A lone tyrosine, the only one in the target, sits on a strand between valine and proline side chains, with polar loops close by. The target is an RNA-binding S4 domain-containing protein from Mycoplasmatota, possibly one domain of a longer chain, and the binder is a nanobody (VHH).

Target sequence: MKNIILIKDNFIELGKLIKKAGFVSTGGQVKDFLLNNNILINGKKPIGRSTKVFTGFVIYINDQPFLIEKIDEKK

Starting nanobody: QVQLVESGGALVQPGGSLRLSCAASGFTLSTGVLRWYRQAPGKEREWVAGMVLFVDRISYEDSVKGRFTISRDDARNTVYLQMNSLKPEDTAVYYCNVFFRREYWGQGTQVTVSS

A model of the two together, with the target as the first chain:
């Protein structure tokens, strides 16, 4: 789904999330992305790239909503 | 400007049913998160149920599971709380809470369950 971002653990740092979701190609681009885009994590502006984003959280990136979910491990 | 209007609160007997409505204006509900809260006299406000509208995900507090049901009408930009098998313990002011970039609250609707 376009509005769900899957992560392996119970949380992910915001910088890694932005890269994993494809908003930037490298970790070096994260600082500029945070400066030039509006991001809300459960209604609050993040402190920086180290901000923890937990499963079940709702984030907004430039007014687009995303739900953060843990990958369902099936074997 | 986002506005929320709750309605449907009433006095009902134990075992009865009510349907609450939360009508929103100023944004399309489908991009947000809607939650129902309630507050009984002298108690702290507590979460009852919620819906992540942009992925159609619903959750309930354990004490209302099987009795309360969230539903939506996107054409009316409205979310409902169907409350069945009502108990005196369900007596409270019920609040609609919407998160869309920031948090918004309605003014509440009174539900009273009494013989």
């Amino acid at each position: 789904m376009k509005n769900i971002i899957l992560i392996k653990d119970n949380f992910i740092e915001l910088g890694k999330l932005i890269k994993k979701a494809g908003f930037v190609s490298t970790g070096g681009q994260v600082k500029d992305f945070l400066l030039n885009n509006n991001i809300l994590i459960n209604g609050k502006k993040p402190i920086g790239r180290s901000t923890k984003v937990f499963t079940g959280f709702v984030i907004y990136i430039n007014d687009q909503p995303f739900l953060i979910e843990k990958i369902d491990e099936k074997k | 400007q986002v506005q929320l209007v709750e309605s449907g609160g009433a006095l009902v007997q134990p075992g009865g049913s009510l349907r609450l409505s939360c009508a929103a204006s100023g944004f399309t509900l489908s991009t947000g998160v809607l939650r129902w809260y309630r507050q009984a006299p002298g108690k702290e406000r507590e979460w009852v149920a919620g819906m992540v509208l942009f992925v159609d995900r619903i959750s309930y507090e354990d004490s209302v599971k099987g009795r309360f049901t969230i539903s939506r009408d996107d054409a009316r930009n409205t979310v409902y709380l169907q409350m069945n098998s009502l108990k005196p313990e369900d007596t409270a002011v019920y609040y609609c809470n919407v998160f869309f970039r920031r948090e918004y609250w309605g003014q509440g609707t009174q539900v009273t369950v009494s013989s």

All structures and binding outcomes described here are computed, and none is measured. Residues are numbered sequentially along each chain, not by an antibody scheme. Every edit is made in the binder, on the best design so far, called the reference. The first reference is the starting nanobody, which the model cannot place on the target with confidence.

Trial 1 makes F54->W/R57->L in CDR2, where neither original residue has a contact that can be trusted. The predicted effect is negative, and the reference stays. The variant also lacks a reliable placement, so the contacts offer no explanation.

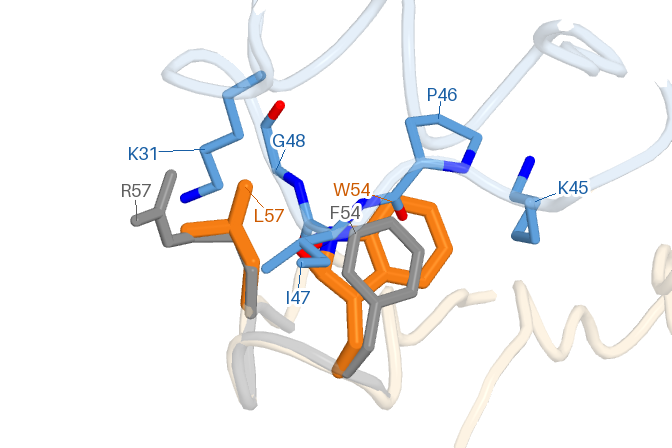
F54->W/R57->L near target K31, K45 and I47, with the old binder overlaid on the new pose, old side chains in gray, new ones in orange and target residues in blue. Throughout, dashed lines are the polar contacts of just the one model drawn; the text goes by what most predictions agree on, which may be fewer bonds.

Trial 2 turns to CDR3 with F99->E/F100->P, replacing two phenylalanines that have no established partners. The pair is expected to hurt and is dropped. Binding geometry remains uncertain. Trading two aromatic rings for a charge and a backbone constraint may remove useful nonpolar surface, but the edits cannot be judged separately.

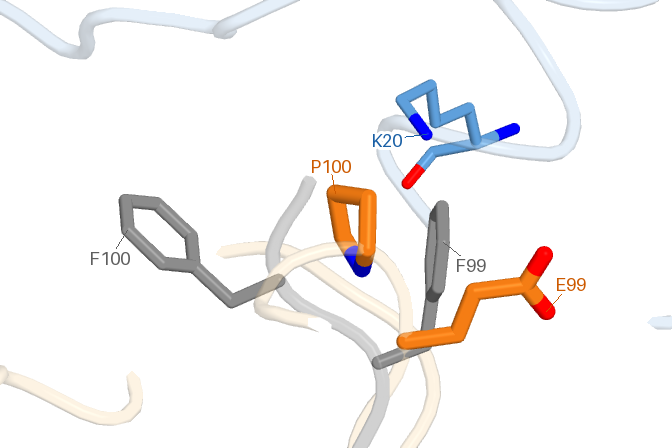
F99->E/F100->P near target K20, with the old binder overlaid on the new pose.

Trial 3 changes only the first of those phenylalanines, F99->N. This variant is expected to be a weaker binder and is set aside. Again no dependable pose emerges, so we can only suspect that a small polar amide suits this position poorly.

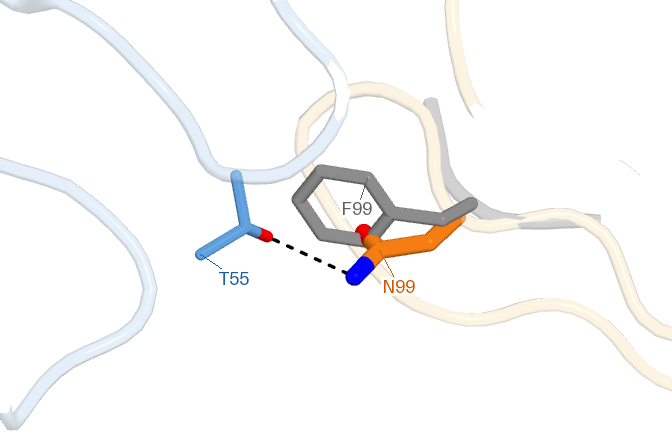
F99->N near target T55, with the old binder overlaid on the new pose.

Trial 4 tries F99->L at the same position, still without known contacts. The edit is expected to enhance affinity, and it joins the reference. The nanobody now settles into a credible pose, with L99 resting against target N42 and V58. Leucine probably offers nonpolar surface in a shape that fits better than the flat ring.

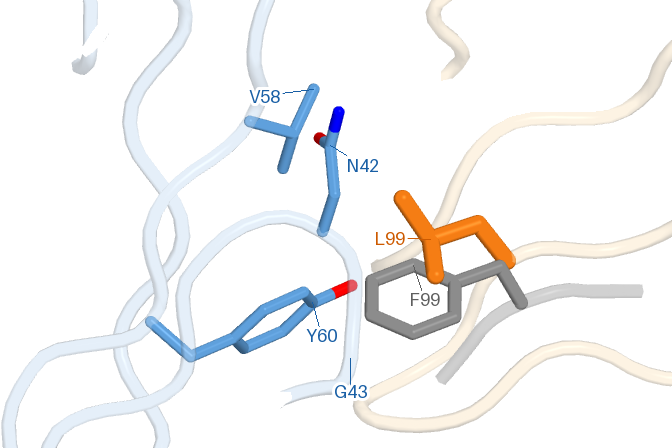
F99->L beside target N42, G43, V58 and Y60.

Trial 5 combines R101->N/R102->W in CDR3. Binder R101 forms a salt bridge with target D63, lies against D63 and Y60, and makes a backbone-to-backbone hydrogen bond with G43. Binder R102 only grazes target G43. The result is a large predicted loss, and the pair is discarded. The pose becomes unreliable. R101 has more contacts to lose, but this trial alone cannot assign the blame.

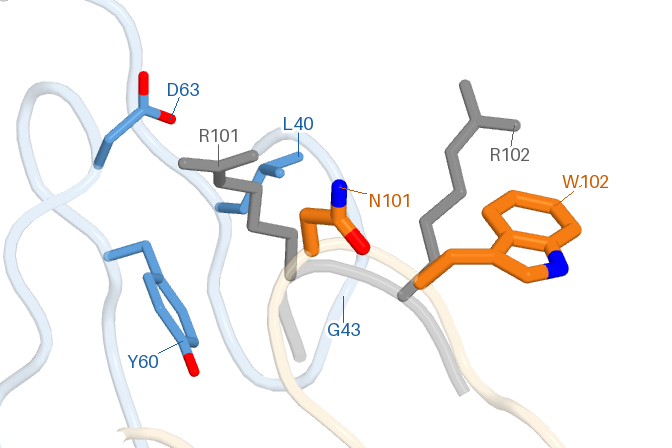
R101->N/R102->W overlaid on the earlier pose, near target L40, G43, Y60 and D63.

Trial 6 isolates R101->N, replacing the arginine that reaches target Y60 and D63. The predicted effect is strongly negative, so R101 stays. This edit is enough to unsettle the pose by itself. Asparagine is short and neutral, and it probably can neither lie along the tyrosine nor replace the charge pairing with the aspartate.

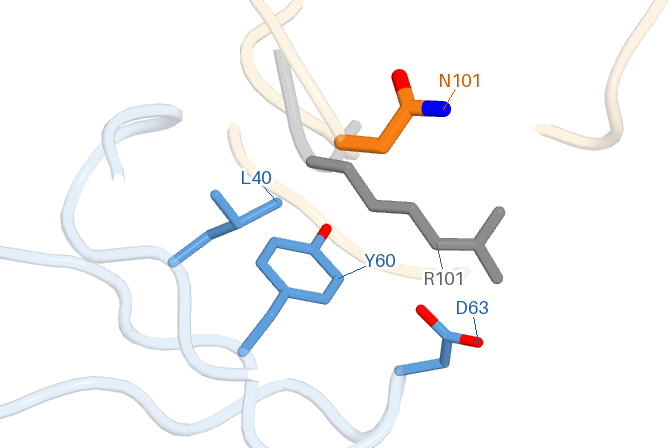
R101->N overlaid on the earlier pose, near target L40, Y60 and D63.

Trial 7 makes V33->M/V55->P. Binder V33, in CDR1, touches target V58, while binder V55, in CDR2, touches target N3 and I4. Together the edits are expected to reduce affinity sharply, and neither is kept. No trustworthy pose remains. The longer methionine may crowd its neighbors, or proline may distort CDR2.

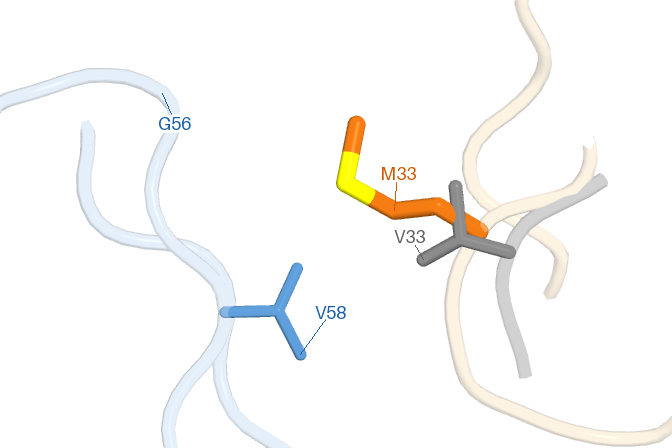
V33->M overlaid on the earlier pose, near target G56 and V58.

Trial 8 pairs G32->A/R102->W. Both old residues are marginal at the interface, with G32 in CDR1 brushing target Y60 and R102 brushing target G43. The predicted effect is positive, and both edits enter the reference. A32 still hardly meets Y60, but W102 lies against target L40 and K45, and binder L99 gains a backbone hydrogen bond to target Y60. A broad indole ring suits a leucine and the nonpolar stem of a lysine, which is a plausible reason, although a contribution from alanine cannot be excluded.

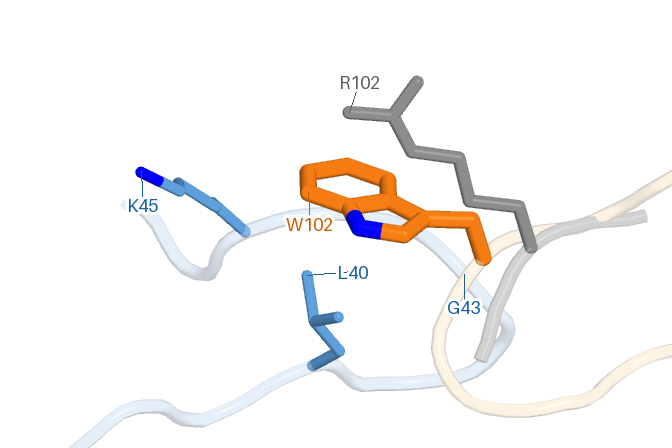
R102->W beside target L40, G43 and K45.

Trial 9 applies W102->P to the tryptophan that covers target L40 and K45. It is expected to hurt considerably and is not adopted. P102 makes only a glancing contact with target G43. Binder R101 picks up target L40 but loses its backbone hydrogen bond to G43. Proline is probably too small to cover the patch, and the neighboring backbone appears to shift as well.

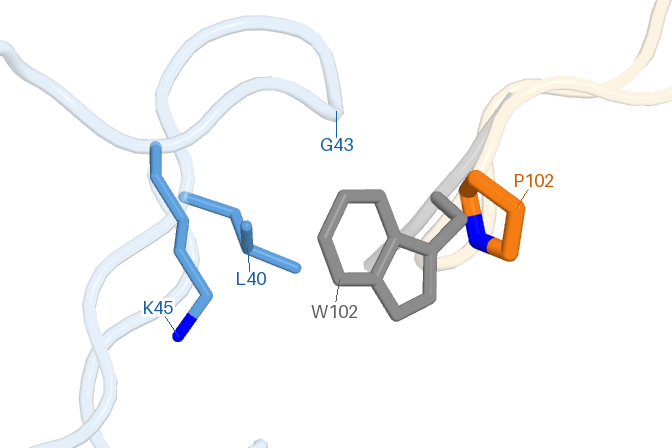
W102->P beside target L40, G43 and K45.

Trial 10 makes V55->D, where the valine sits against target N3 and I4. A much weaker binder is expected, and the reference is unchanged. The model can no longer place the nanobody reliably. A carboxylate pressed against isoleucine would give up water with little in return, which may explain the loss.

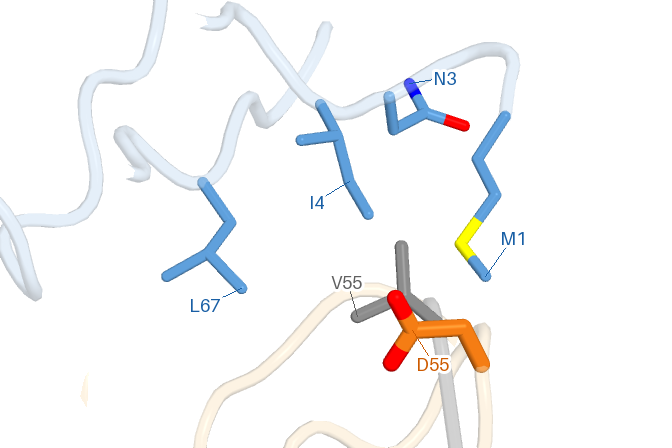
V55->D overlaid on the earlier pose, near target M1, N3, I4 and L67.

Trial 11 combines V55->L/R57->V, changing the binder's contact with target N3 and I4 along with its salt bridge to target E69. The predicted loss is large, so both edits are dropped. The resulting pose is too uncertain to read. Valine cannot pair with glutamate, and leucine may be too bulky at position 55, but either edit could be responsible.

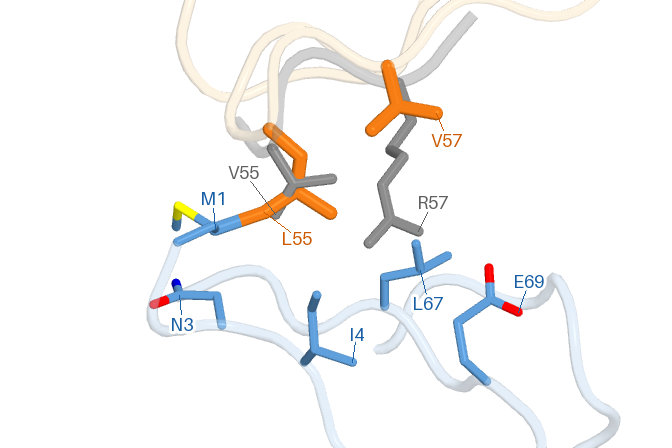
V55->L/R57->V near target M1, N3, I4, L67 and E69.

Trial 12 makes two chemically conservative edits, F54->Y/R101->K. Binder F54 nestles among target N3, V58, P65, F66 and L67, while binder R101 engages target G43, Y60 and D63. The pair is expected to reduce affinity greatly and is left behind. Confidence in the pose disappears even though the ring and the positive charge are both retained. Keeping a residue's chemical class does not guarantee keeping its fit.

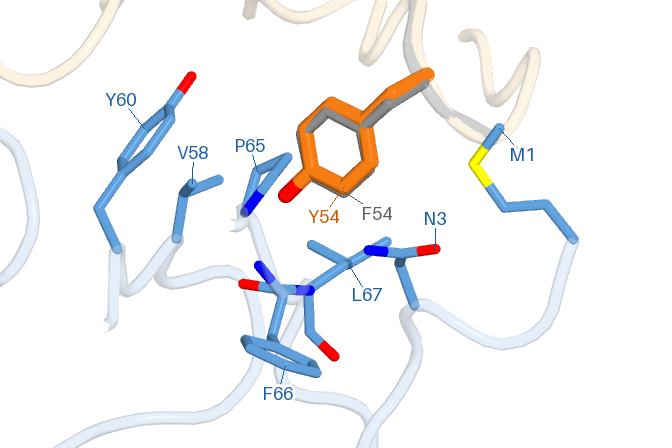
F54->Y near target N3, V58, Y60, P65, F66 and L67.

Trial 13 tests F54->Y alone, in that same mostly nonpolar cluster of target residues. Its predicted effect is strongly negative, and F54 is retained. One added hydroxyl is enough to leave the pose in doubt, perhaps because it has no room or no hydrogen-bonding partner there. Since this edit could account for trial 12, the effect of lysine at position 101 remains unknown.

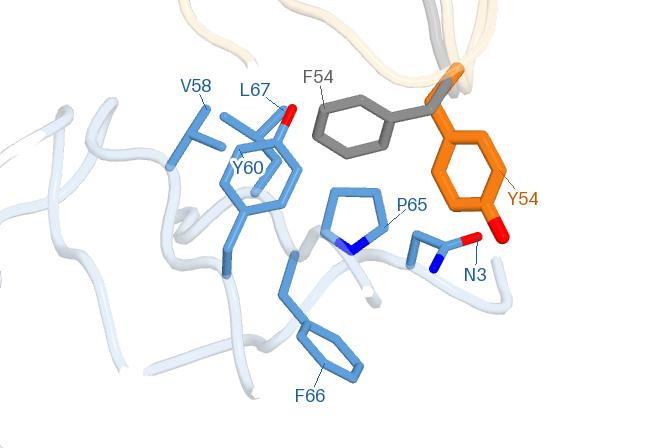
F54->Y overlaid on the earlier pose, near target N3, V58, P65, F66 and L67.

Trial 14 makes W102->G, removing the side chain that rests on target L40 and K45. This brings a large predicted loss, and the tryptophan stays. G102 just skims target G43, binder L99 loses target V58, and binder R101 loses its backbone bond to G43. Rigid proline and flexible glycine thus fare similarly, suggesting that the missing ring matters and that it helps hold the rest of CDR3 in place.

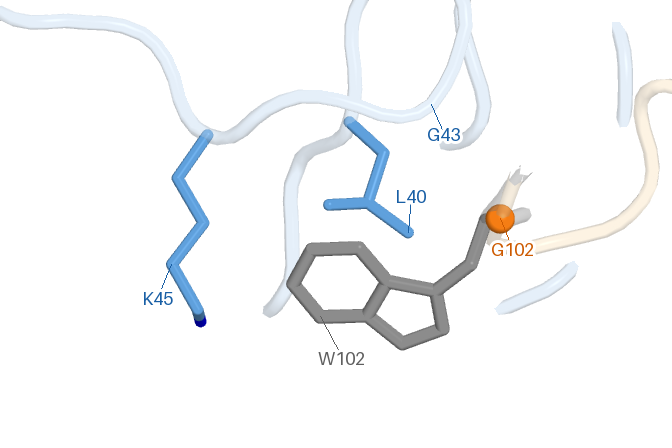
W102->G beside target L40, G43 and K45.

Trial 15 makes R57->W, exchanging the arginine paired with target E69 for a large aromatic residue. The edit is expected to hurt badly and is not carried forward. No convincing pose is found. Tryptophan, like the valine in trial 11, has no charge to offer the glutamate, so the lost salt bridge is a likely cause.

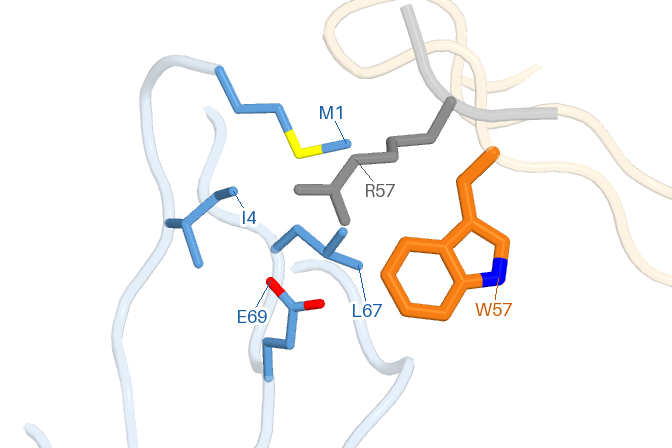
R57->W near target M1, I4, L67 and E69.

Trial 16 combines V33->A/F54->R. Both old residues touch target V58, and F54 also meets target N3, P65, F66 and L67. The variant is expected to be a far weaker binder and is discarded. Its placement is unreliable. A charge in the nonpolar cluster seems costly, and alanine may leave a gap, but their shares cannot be separated.

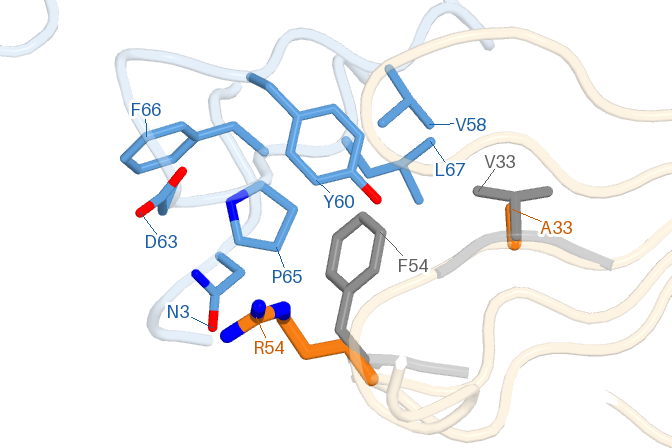
V33->A/F54->R overlaid on the earlier pose, near target N3, V58, P65, F66 and L67.

Trial 17 makes T31->K in CDR1, where the threonine has a backbone hydrogen bond to target Y60. The edit is expected to help and becomes part of the reference. K31 keeps that bond and adds contact with target P65, while binder F100 now leans on target Y60. No new salt bridge appears, so the benefit probably comes from the long side chain's packing and a closer fit around the tyrosine.

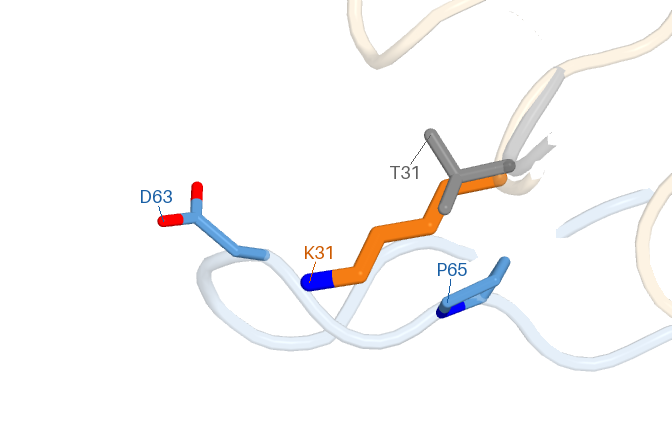
T31->K beside target D63 and P65.

Trial 18 makes L99->I, replacing the leucine that touches target N42 and V58 and has a backbone hydrogen bond to Y60. The outcome is a predicted loss, so leucine stays. I99 keeps N42 and the hydrogen bond but lets go of V58. Binder V52 gains target L67, while binder K31 loses target P65 and binder W102 loses a contact with target G43. Isoleucine branches closer to the backbone, which likely shortens its reach and shifts the surrounding fit.

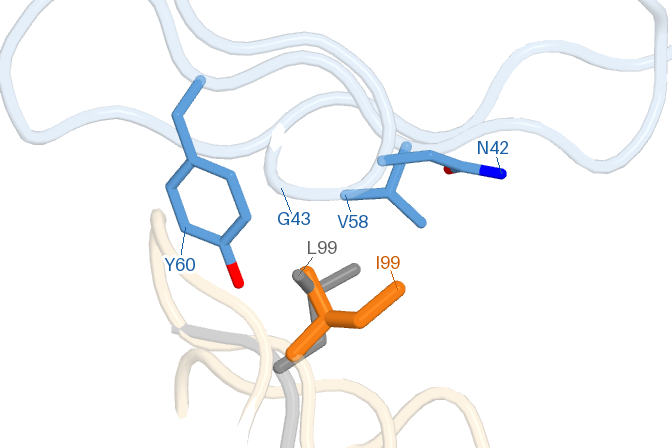
L99->I beside target N42, G43, V58 and Y60.

The best design overall is the one from trial 17, carrying T31->K/G32->A/F99->L/R102->W. It is expected to be a much stronger binder than the start, although its predicted interface is only moderately confident.

Final nanobody: QVQLVESGGALVQPGGSLRLSCAASGFTLSKAVLRWYRQAPGKEREWVAGMVLFVDRISYEDSVKGRFTISRDDARNTVYLQMNSLKPEDTAVYYCNVLFRWEYWGQGTQVTVSS

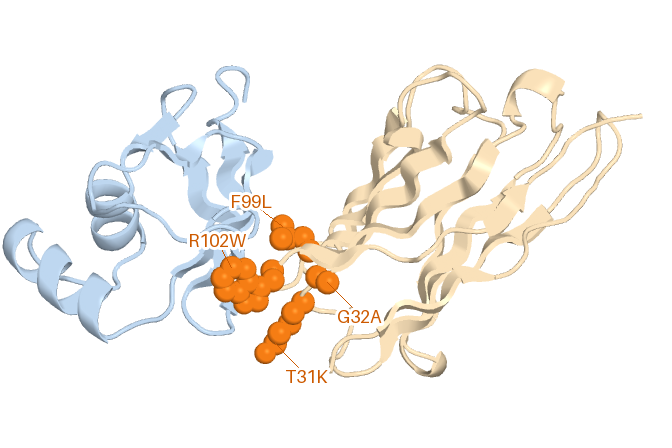
The whole final complex, with the target in pale blue, the binder in pale orange and the side chains that differ from the start as orange spheres.

For this target, the predictions favor a binder that gathers around target Y60, with backbone hydrogen bonds from binder K31 and L99 and packing from F100 and R101. Next to it, they favor closely fitted nonpolar side chains. Leucine at binder position 99 reaches target N42 and V58, phenylalanine at 54 sits among V58, P65, F66 and L67, and valine at 55 meets N3 and I4. Binder V33 also touches target V58, though it is never edited alone. A large aromatic residue at binder position 102 covers target L40 and K45, and a long side chain at 31 reaches target P65. Arginines at binder positions 57 and 101 pair with target E69 and D63, respectively.

The predictions argue against adding a hydroxyl at binder position 54 or an acid at 55, giving up either arginine for the neutral residues tried, and shrinking 102 to glycine or proline. At 99 they prefer leucine to phenylalanine, asparagine and even its isomer isoleucine, so the shape of a side chain deserves as much attention here as its hydrophobicity.